# Reshaping a nanobody against a DUF3224 protein

The starting design was a 121-residue nanobody with no reliably defined position on its target, a DUF3224 domain-containing protein from Actinomycetota. All structures and binding outcomes described here were computed rather than measured.

Target sequence: MRSTAAPDVLPSPFALTMPTEGVIMTDTADRIHATGHIEVRSYEPAPYDEPSDGPTLVEIRVSETFSGDIQAEGSVRFLQSVRSDGSASFVGLERVTGSIGDRSGSFTLQDQGTLDGSTVSGIWFVIPRSGTGQLVGLRGEGGFTAQLGQNAEITLDYWFEE

Starting nanobody: DVQLVESGGGLVQAGGSLRLSCAASGFTFRLYWMYWGRQAPGKGREWVSDINENGKLTYYASSVKGRFTISRDNAKNTLYLQMNNLKPEDTALYYCVKAPGPFSNPSNDVWGQGTQVTVSS

Structure prediction before any mutation:
């Protein structure tokens, strides 16, 4: 069963793969464009500040599976601010273990995003010097988007530094 | 264990109203998005409506928008579906559904036993 969000095709989430303000770009070095999906396996919210006025703050522990060009398991902790109208903003740190293309290892993503209406969207980057195994030197920037109740569509434009 | 128990279904004439309830246990209800789904005879399962943790964000399938209202009472661990102006097409087994999270695979959803709604013309 999937969410029955709006019946028309939503704008392509890949429009969100372009660098955003504040994202550091390398020079014209070759970048490899990865795409894929995320399936959430577990979701454990823990509110830590629930005021009578103002947004609720929640730590959320998530485990998830990457498929497509990235085939991996992810473990992420989000810190989420939930407004009274149900919209939210969040940040997260995620360890990803598995492969990108034919290289295997692990790396860490720094995530930020929003929930507005039925759409979640965000951006992420590979934390410099977080790669291990065949992913030593990995850098990357990308994002994710999903309608609630559906797997997220993701991107990562990646390269390796020396 | 997660348990979801629906009630409030029945036989109603077209144009009538019913209110479905779902008693939830085995998890911290107020922390999760909740959903209603349905399955008409001989058809696949269909999402009907979603509601977020505090009840402020709701979404409806186009076939029921304007006629159905989802709500929740977190103090009572209860999810509701108010169904107005019912049509024969609304005849289905109605399910309360908990997903692991807002972006989870539907195959991991927990479904209740369902409550039958039958709308006669």

Residues are numbered sequentially along each chain, not by an antibody scheme. Every swap was made in the nanobody, on the running best.

## Round 1: Pro100 to Ser and Gly101 to Pro

With Pro100 to Ser and Gly101 to Pro in CDR3, the variant was predicted to bind more weakly than the starting design. Neither design settled into a dependable pose, so contacts could not explain the difference. Both swaps were dropped.

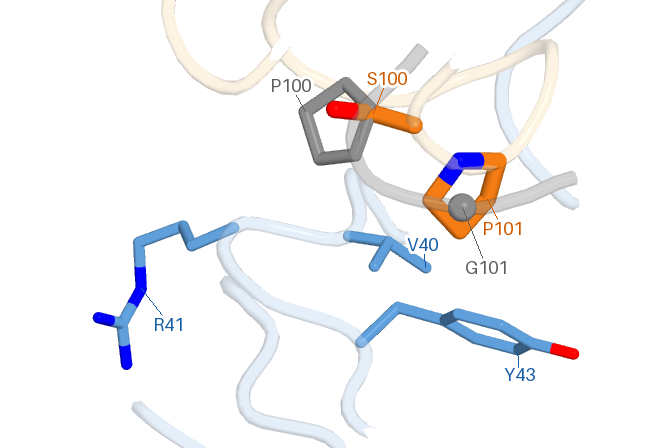
Pro100 to Ser and Gly101 to Pro, with old side chains gray, new ones orange, and target Val40, Arg41 and Tyr43 blue. Only one of the repeated predictions is pictured each time, with dashes for its possible hydrogen bonds; the discussion ignores those that don't recur across predictions.

## Round 2: Lys56 to Ala and Gly101 to Ser

Lys56 to Ala in CDR2 and Gly101 to Ser in CDR3 greatly improved predicted binding. A defined pose emerged, with Ala56 against target Asp85 and Ser101 against target Val40.

Trimming the lysine may have let CDR2 approach, and replacing glycine may have steadied CDR3, but neither swap was tested alone. Both went forward in the new running best.

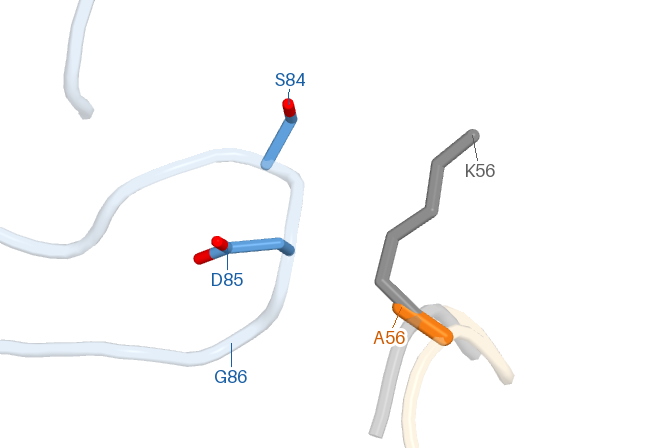
Lys56 to Ala, with target Ser84, Asp85 and Gly86.

## Round 3: Trp33 to Ile and Pro102 to Ser

The modelled complex carrying Trp33 to Ile in CDR1 and Pro102 to Ser in CDR3 was far weaker than the running best. Both original residues had rested against target Leu148, and Pro102 had shared a backbone hydrogen bond with target Gly149.

The variant had no reliable pose and was discarded. Thinning the nonpolar cover over Leu148 from two sides may have been too much.

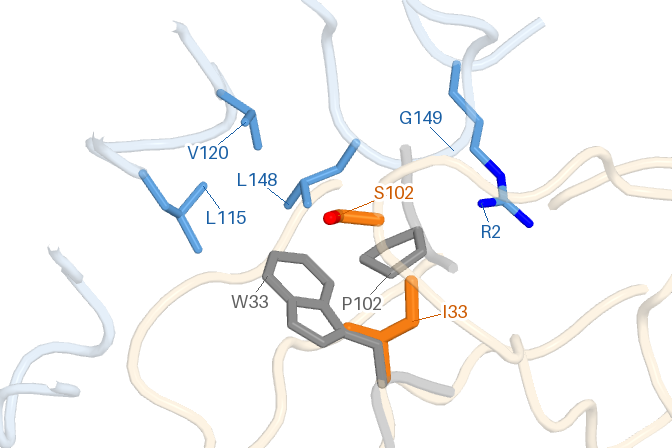
Trp33 to Ile and Pro102 to Ser, with target residues including Leu148 and Gly149.

## Round 4: Tyr32 to Asp and Asn108 to Val

With Tyr32 to Asp in CDR1 and Asn108 to Val in CDR3, the predicted association deteriorated sharply. Tyr32 had lain against target Tyr43 and Pro45 and hydrogen-bonded to the Tyr43 backbone. Asn108 had bonded to target Glu39 and the Val40 backbone.

Aspartate lacks the ring and valine the polar amide, so either could explain why the pose became uncertain. Neither was kept.

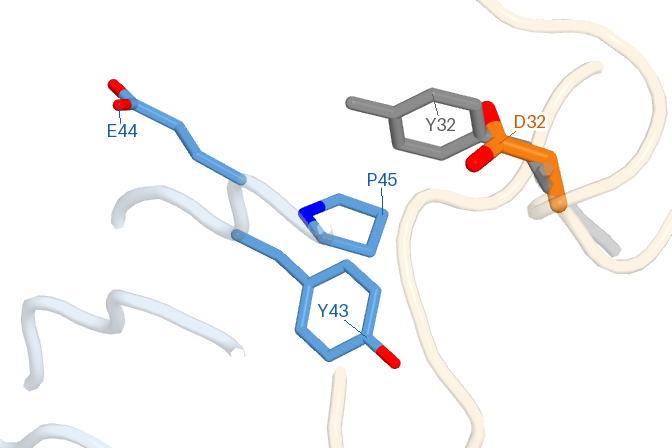
Tyr32 to Asp, with target Tyr43, Glu44 and Pro45.

## Round 5: Ser107 to Asp

Ser107 to Asp in CDR3 came out behind the running best in the predictions. Serine had hydrogen-bonded to target Glu39, whereas aspartate found no lasting partner, perhaps because the two acids repelled each other.

Nearby, nanobody Pro102 lost target Leu148, and nanobody Ser104 lost its bonds to the backbones of target Val40 and Gln150. The running best stood.

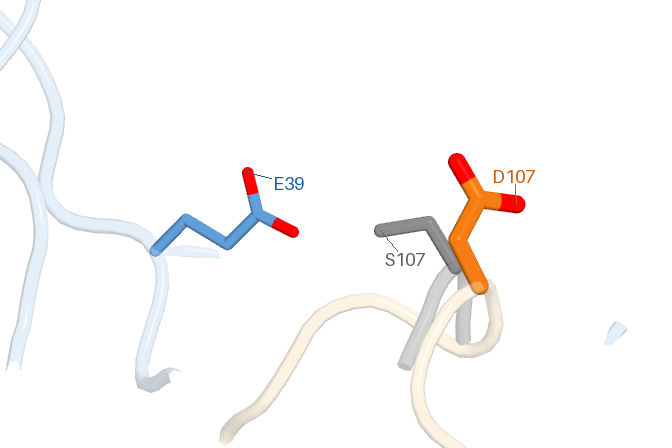
Ser107 to Asp, with target Glu39.

## Round 6: Phe103 to Ile

When Phe103 to Ile was introduced in CDR3, the modelled complex was much weaker. The ring had nestled among target Leu115, Ser118, Thr119, Val120, Ala146, Gln147 and Leu148. Isoleucine reached only Val120 and Ala146, and neighbouring loop contacts fell away, although nanobody Asn105 gained a bond to target Glu39.

Hydrophobicity alone was apparently insufficient for a site suited to a broad, flat ring. Phe103 stayed.

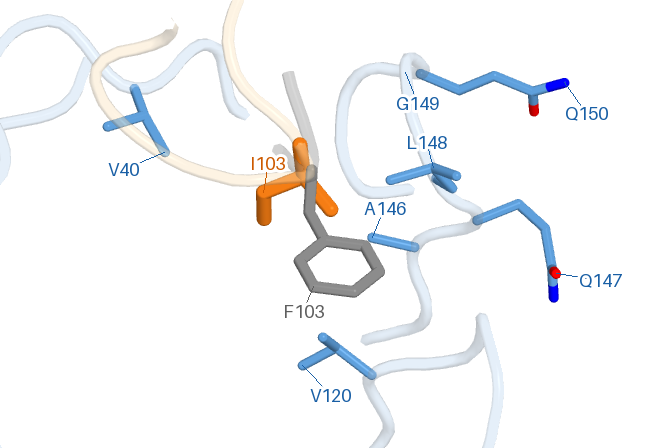
Phe103 to Ile, with target residues including Val120, Ala146, Gln147 and Leu148.

## Round 7: Trp33 to Met and Asn105 to Gln

The variant with Trp33 to Met and, in CDR3, Asn105 to Gln was predicted to bind far more weakly. Met33 met target Arg2 instead of Leu148. Gln105 still bonded to target Asn151 and touched Glu39, but lacked asparagine's backbone-mediated bonds.

Nanobody Tyr32 and Tyr59 also lost hydrogen bonds, while its Tyr35 and Trp47 met the target's N-terminus, suggesting a shifted pose. The pair was rejected.

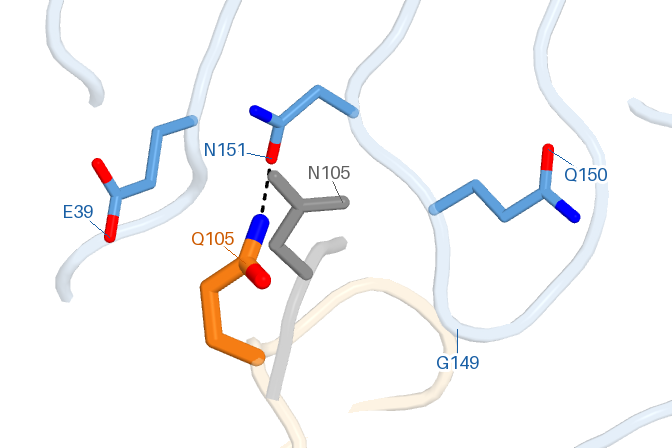
Asn105 to Gln, with target Glu39, Gly149, Gln150 and Asn151.

## Round 8: Asn105 to Asp

With Asn105 to Asp, the computed association seemed to hold. Similar in shape to asparagine, aspartate still touched and hydrogen-bonded to target Asn151, which may explain the tolerance.

Its charge lay near target Glu39, and nanobody Pro102 and Ser104 lost contacts with target Leu148 and Val40 respectively, at no clear cost. The running best retained Asn105.

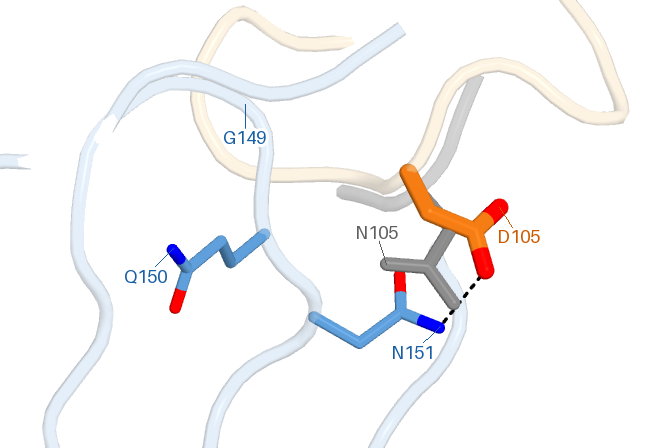
Asn105 to Asp, with target Gly149, Gln150 and Asn151.

## Round 9: Pro106 to Arg and Ser107 to Asp

Pro106 to Arg with Ser107 to Asp, both in CDR3, gave a tighter predicted complex and became the running best. Arginine, like proline, only grazed target Gly149, and Asp107 sat near target Glu39 without serine's hydrogen bond. Nanobody Asp50 gained contact with target Leu148 as Pro102 lost it, and nanobody Asn105 met target Glu39 but lost a bond to the Asn151 backbone.

Since Asp107 alone had hurt, Arg106 made the difference in this pairing. It may have offset the local negative charge or freed the loop from proline's constraint.

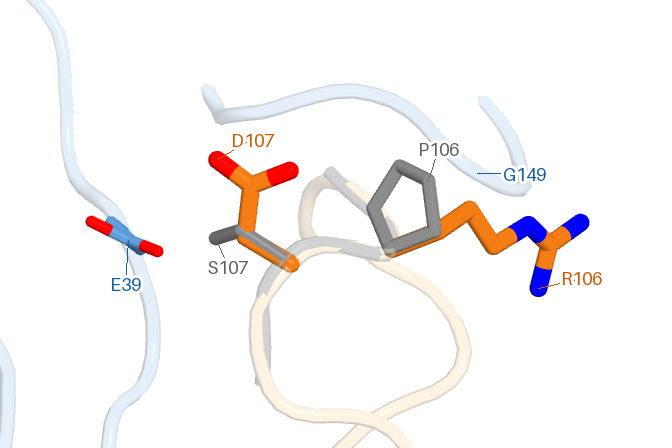
Pro106 to Arg and Ser107 to Asp, with target Glu39 and Gly149.

## Round 10: Tyr59 to His

With Tyr59 to His in CDR2, the predicted association deteriorated. Tyrosine had leaned on target Ser118 and Leu148 while bonding to the backbones of Gly117 and Ser118. Histidine kept only Leu148, which nanobody Asp50 no longer touched. The shorter side chain probably could not reach the loop backbone, and Tyr59 stayed.

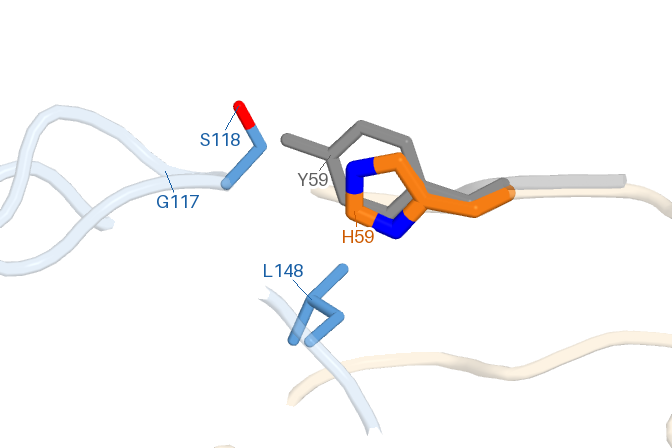
Tyr59 to His, with target Gly117, Ser118 and Leu148.

## Round 11: Ser104 to Val

Ser104 to Val in CDR3 fell far behind the running best in predicted binding. Serine had linked target Val40, Gln150 and Asn151 through hydrogen bonds, while valine merely brushed them. Nanobody Tyr32 also lost its hold on target Tyr43.

A branched side chain without a hydroxyl seemed ill suited to this close polar junction, and the swap was dropped.

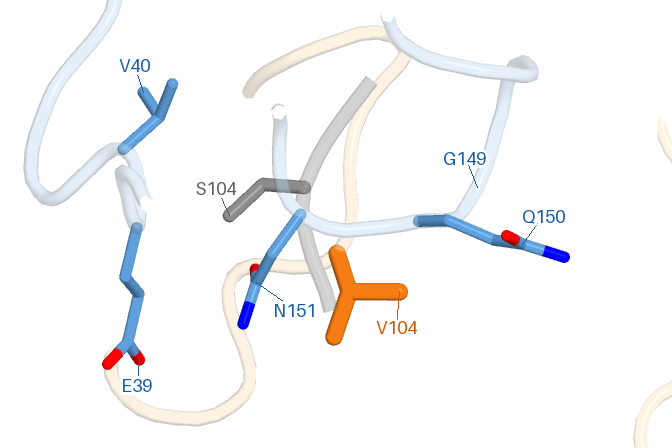
Ser104 to Val, with target residues including Val40, Gln150 and Asn151.

## Round 12: Arg106 to Tyr

When Arg106 to Tyr was introduced, the modelled complex was weaker. Both residues only skimmed target Gly149, though nanobody Asn105 lost contact with target Glu39.

Direct contacts explained little. Arginine, which was retained, may have mattered for its positive charge beside nanobody Asp107.

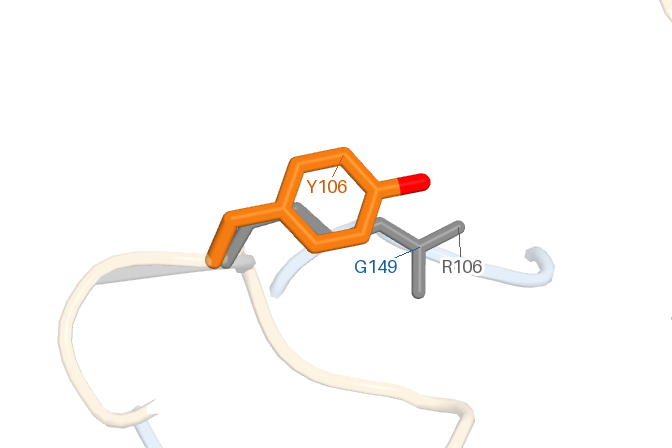
Arg106 to Tyr, with target Gly149.

## Round 13: Ser104 to Phe

The Ser104 to Phe variant was predicted to bind much more weakly than the running best. The ring touched target Val40 and Ala152, but serine's hydrogen bonds vanished, as did the bond from nanobody Tyr32 to target Tyr43. Added nonpolar contact apparently could not replace the polar network, so Ser104 remained.

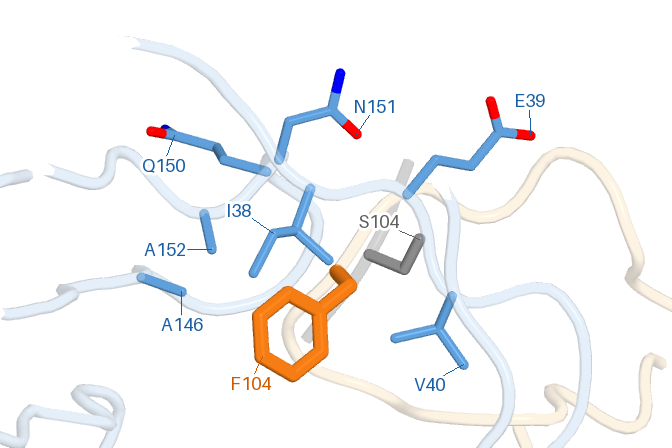
Ser104 to Phe, with target residues including Val40, Gln150, Asn151 and Ala152.

## Round 14: Tyr59 to Ile and Phe103 to Tyr

Tyr59 to Ile together with Phe103 to Tyr compromised predicted binding. Ile59 still touched target Ser118 and Leu148 but made no hydrogen bonds to them or to Gly117. Tyr103 preserved phenylalanine's contacts and added a bond to the target Gly117 backbone.

Losing the Tyr59 hydroxyl would fit the histidine result, although this pair could not separate the effects. Both swaps were left behind.

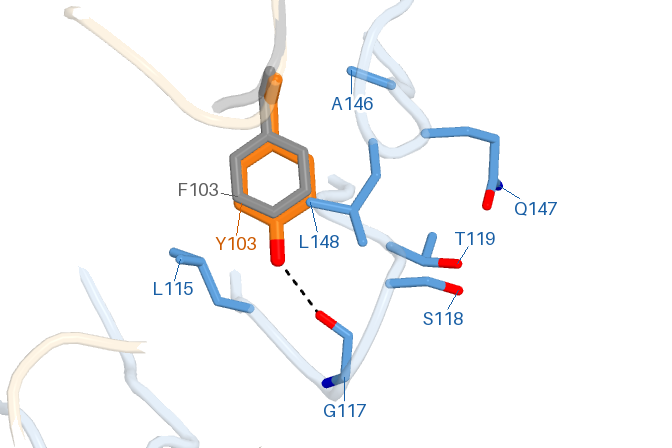
Phe103 to Tyr, with target residues including Leu115, Gly117, Ser118 and Leu148.

## Round 15: Asn54 to Met and Pro102 to Val

The modelled complex with Asn54 to Met in CDR2 and Pro102 to Val was about as tight as the running best. Met54 gave up a hydrogen bond to the target Ser84 backbone. Val102 kept the backbone bond to target Gly149 and added contact with Leu148.

Both swaps may have been mild, or their effects may have cancelled. Neither was adopted.

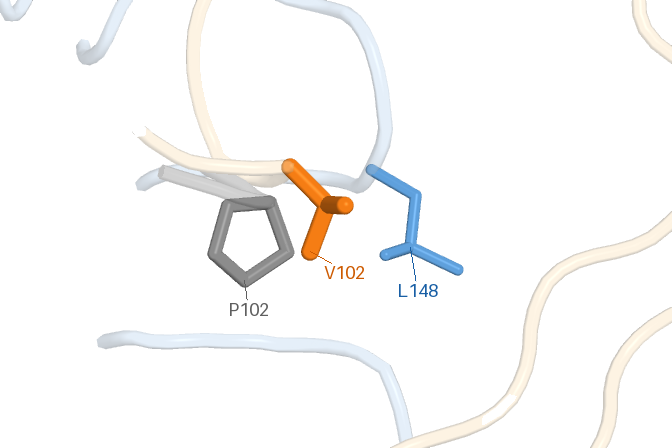
Pro102 to Val, with target Leu148.

## Round 16: Leu31 to Ile and Ser104 to Tyr

With Leu31 to Ile in CDR1 and Ser104 to Tyr, the predicted association worsened greatly, and no trustworthy pose remained. Leu31 had rested on target Pro45 and Pro47, while Ser104 had supplied its hydrogen-bond network.

The earlier replacements of Ser104 made tyrosine the likelier cause, without clearing Ile31. The running best was unchanged.

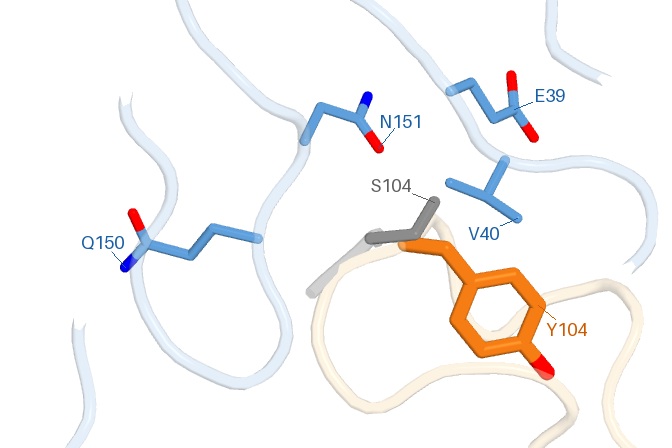
Ser104 to Tyr, with target Glu39, Val40, Gln150 and Asn151.

## Round 17: Pro100 to Leu

Pro100 to Leu came out ahead in the predictions and became the running best. Proline had scarcely reached the target strand of Val40, Arg41, Ser42 and Tyr43, whereas leucine lay along it, probably filling a gap with its longer side chain.

Nanobody Asn105 also gained a hydrogen bond to target Glu39, while nanobody Tyr32 stopped resting against target Tyr43.

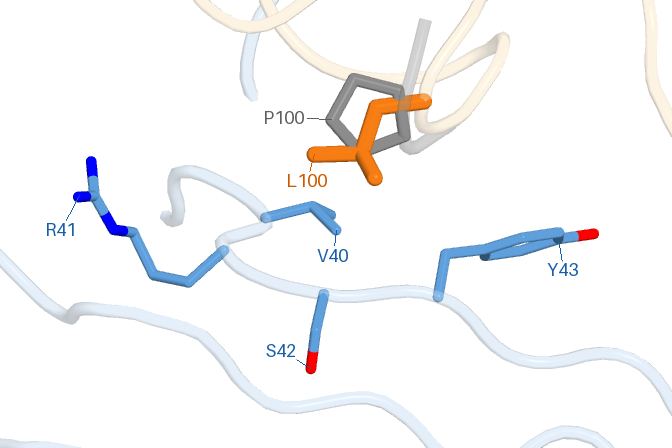
Pro100 to Leu, with target Val40, Arg41, Ser42 and Tyr43.

## Round 18: Leu100 to Gly and Phe103 to His

When Leu100 to Gly and Phe103 to His were introduced, the computed complex was weaker. Glycine left only a faint contact with target Tyr43. Histidine kept part of the ring's site and bonded to the target Ser118 backbone, but lost Thr119 and Leu148. Both swaps reduced nonpolar contact, so either may have contributed, and neither was kept.

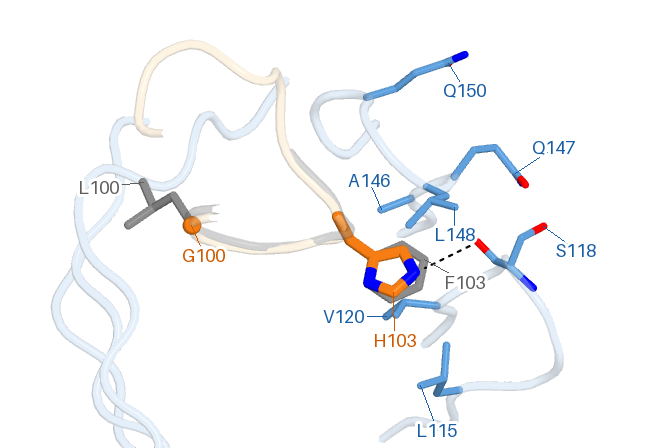
Leu100 to Gly and Phe103 to His, with target residues including Leu115, Ser118, Val120 and Leu148.

## The overall best design

The best design carried Lys56 to Ala, Pro100 to Leu, Gly101 to Ser, Pro106 to Arg and Ser107 to Asp. It had a confidently modelled interface and was predicted to bind far better than the start.

Final nanobody: DVQLVESGGGLVQAGGSLRLSCAASGFTFRLYWMYWGRQAPGKGREWVSDINENGALTYYASSVKGRFTISRDNAKNTLYLQMNNLKPEDTALYYCVKALSPFSNRDNDVWGQGTQVTVSS

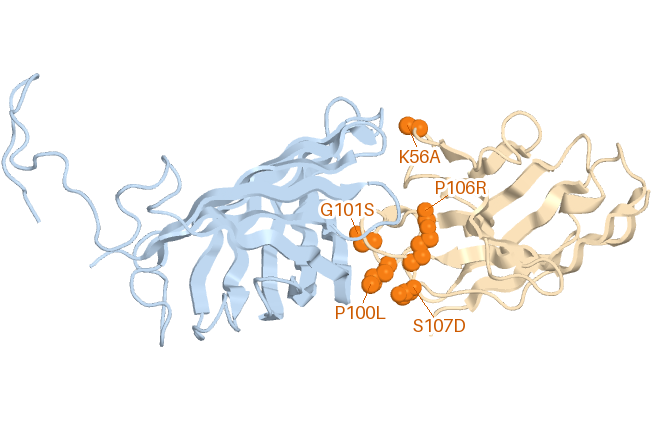
The final complex, with the target pale blue, the nanobody pale orange and the changed side chains as orange spheres.

## What this target wants from a binder

The predictions favored an interface centred on CDR3. Single swaps gave the clearest support to an aromatic ring at binder position 103, among target Leu115, Val120 and Leu148, and to a small hydrogen-bonding serine at 104. They also favored leucine at 100 along the target's Val40 to Tyr43 strand, and tyrosine at 59 reaching the backbone of target Gly117 and Ser118.

Paired swaps supported binder Ala56 with Ser101, and Arg106 alongside Asp107. Less directly, they favored keeping binder Tyr32, Trp33 and Asn108, while position 105 accepted either asparagine or aspartate.

The predictions disfavored branched or bulky residues at binder position 104, isoleucine in place of the ring at 103, loss of the hydroxyl at 59, and an acid at 107 without the neighbouring arginine.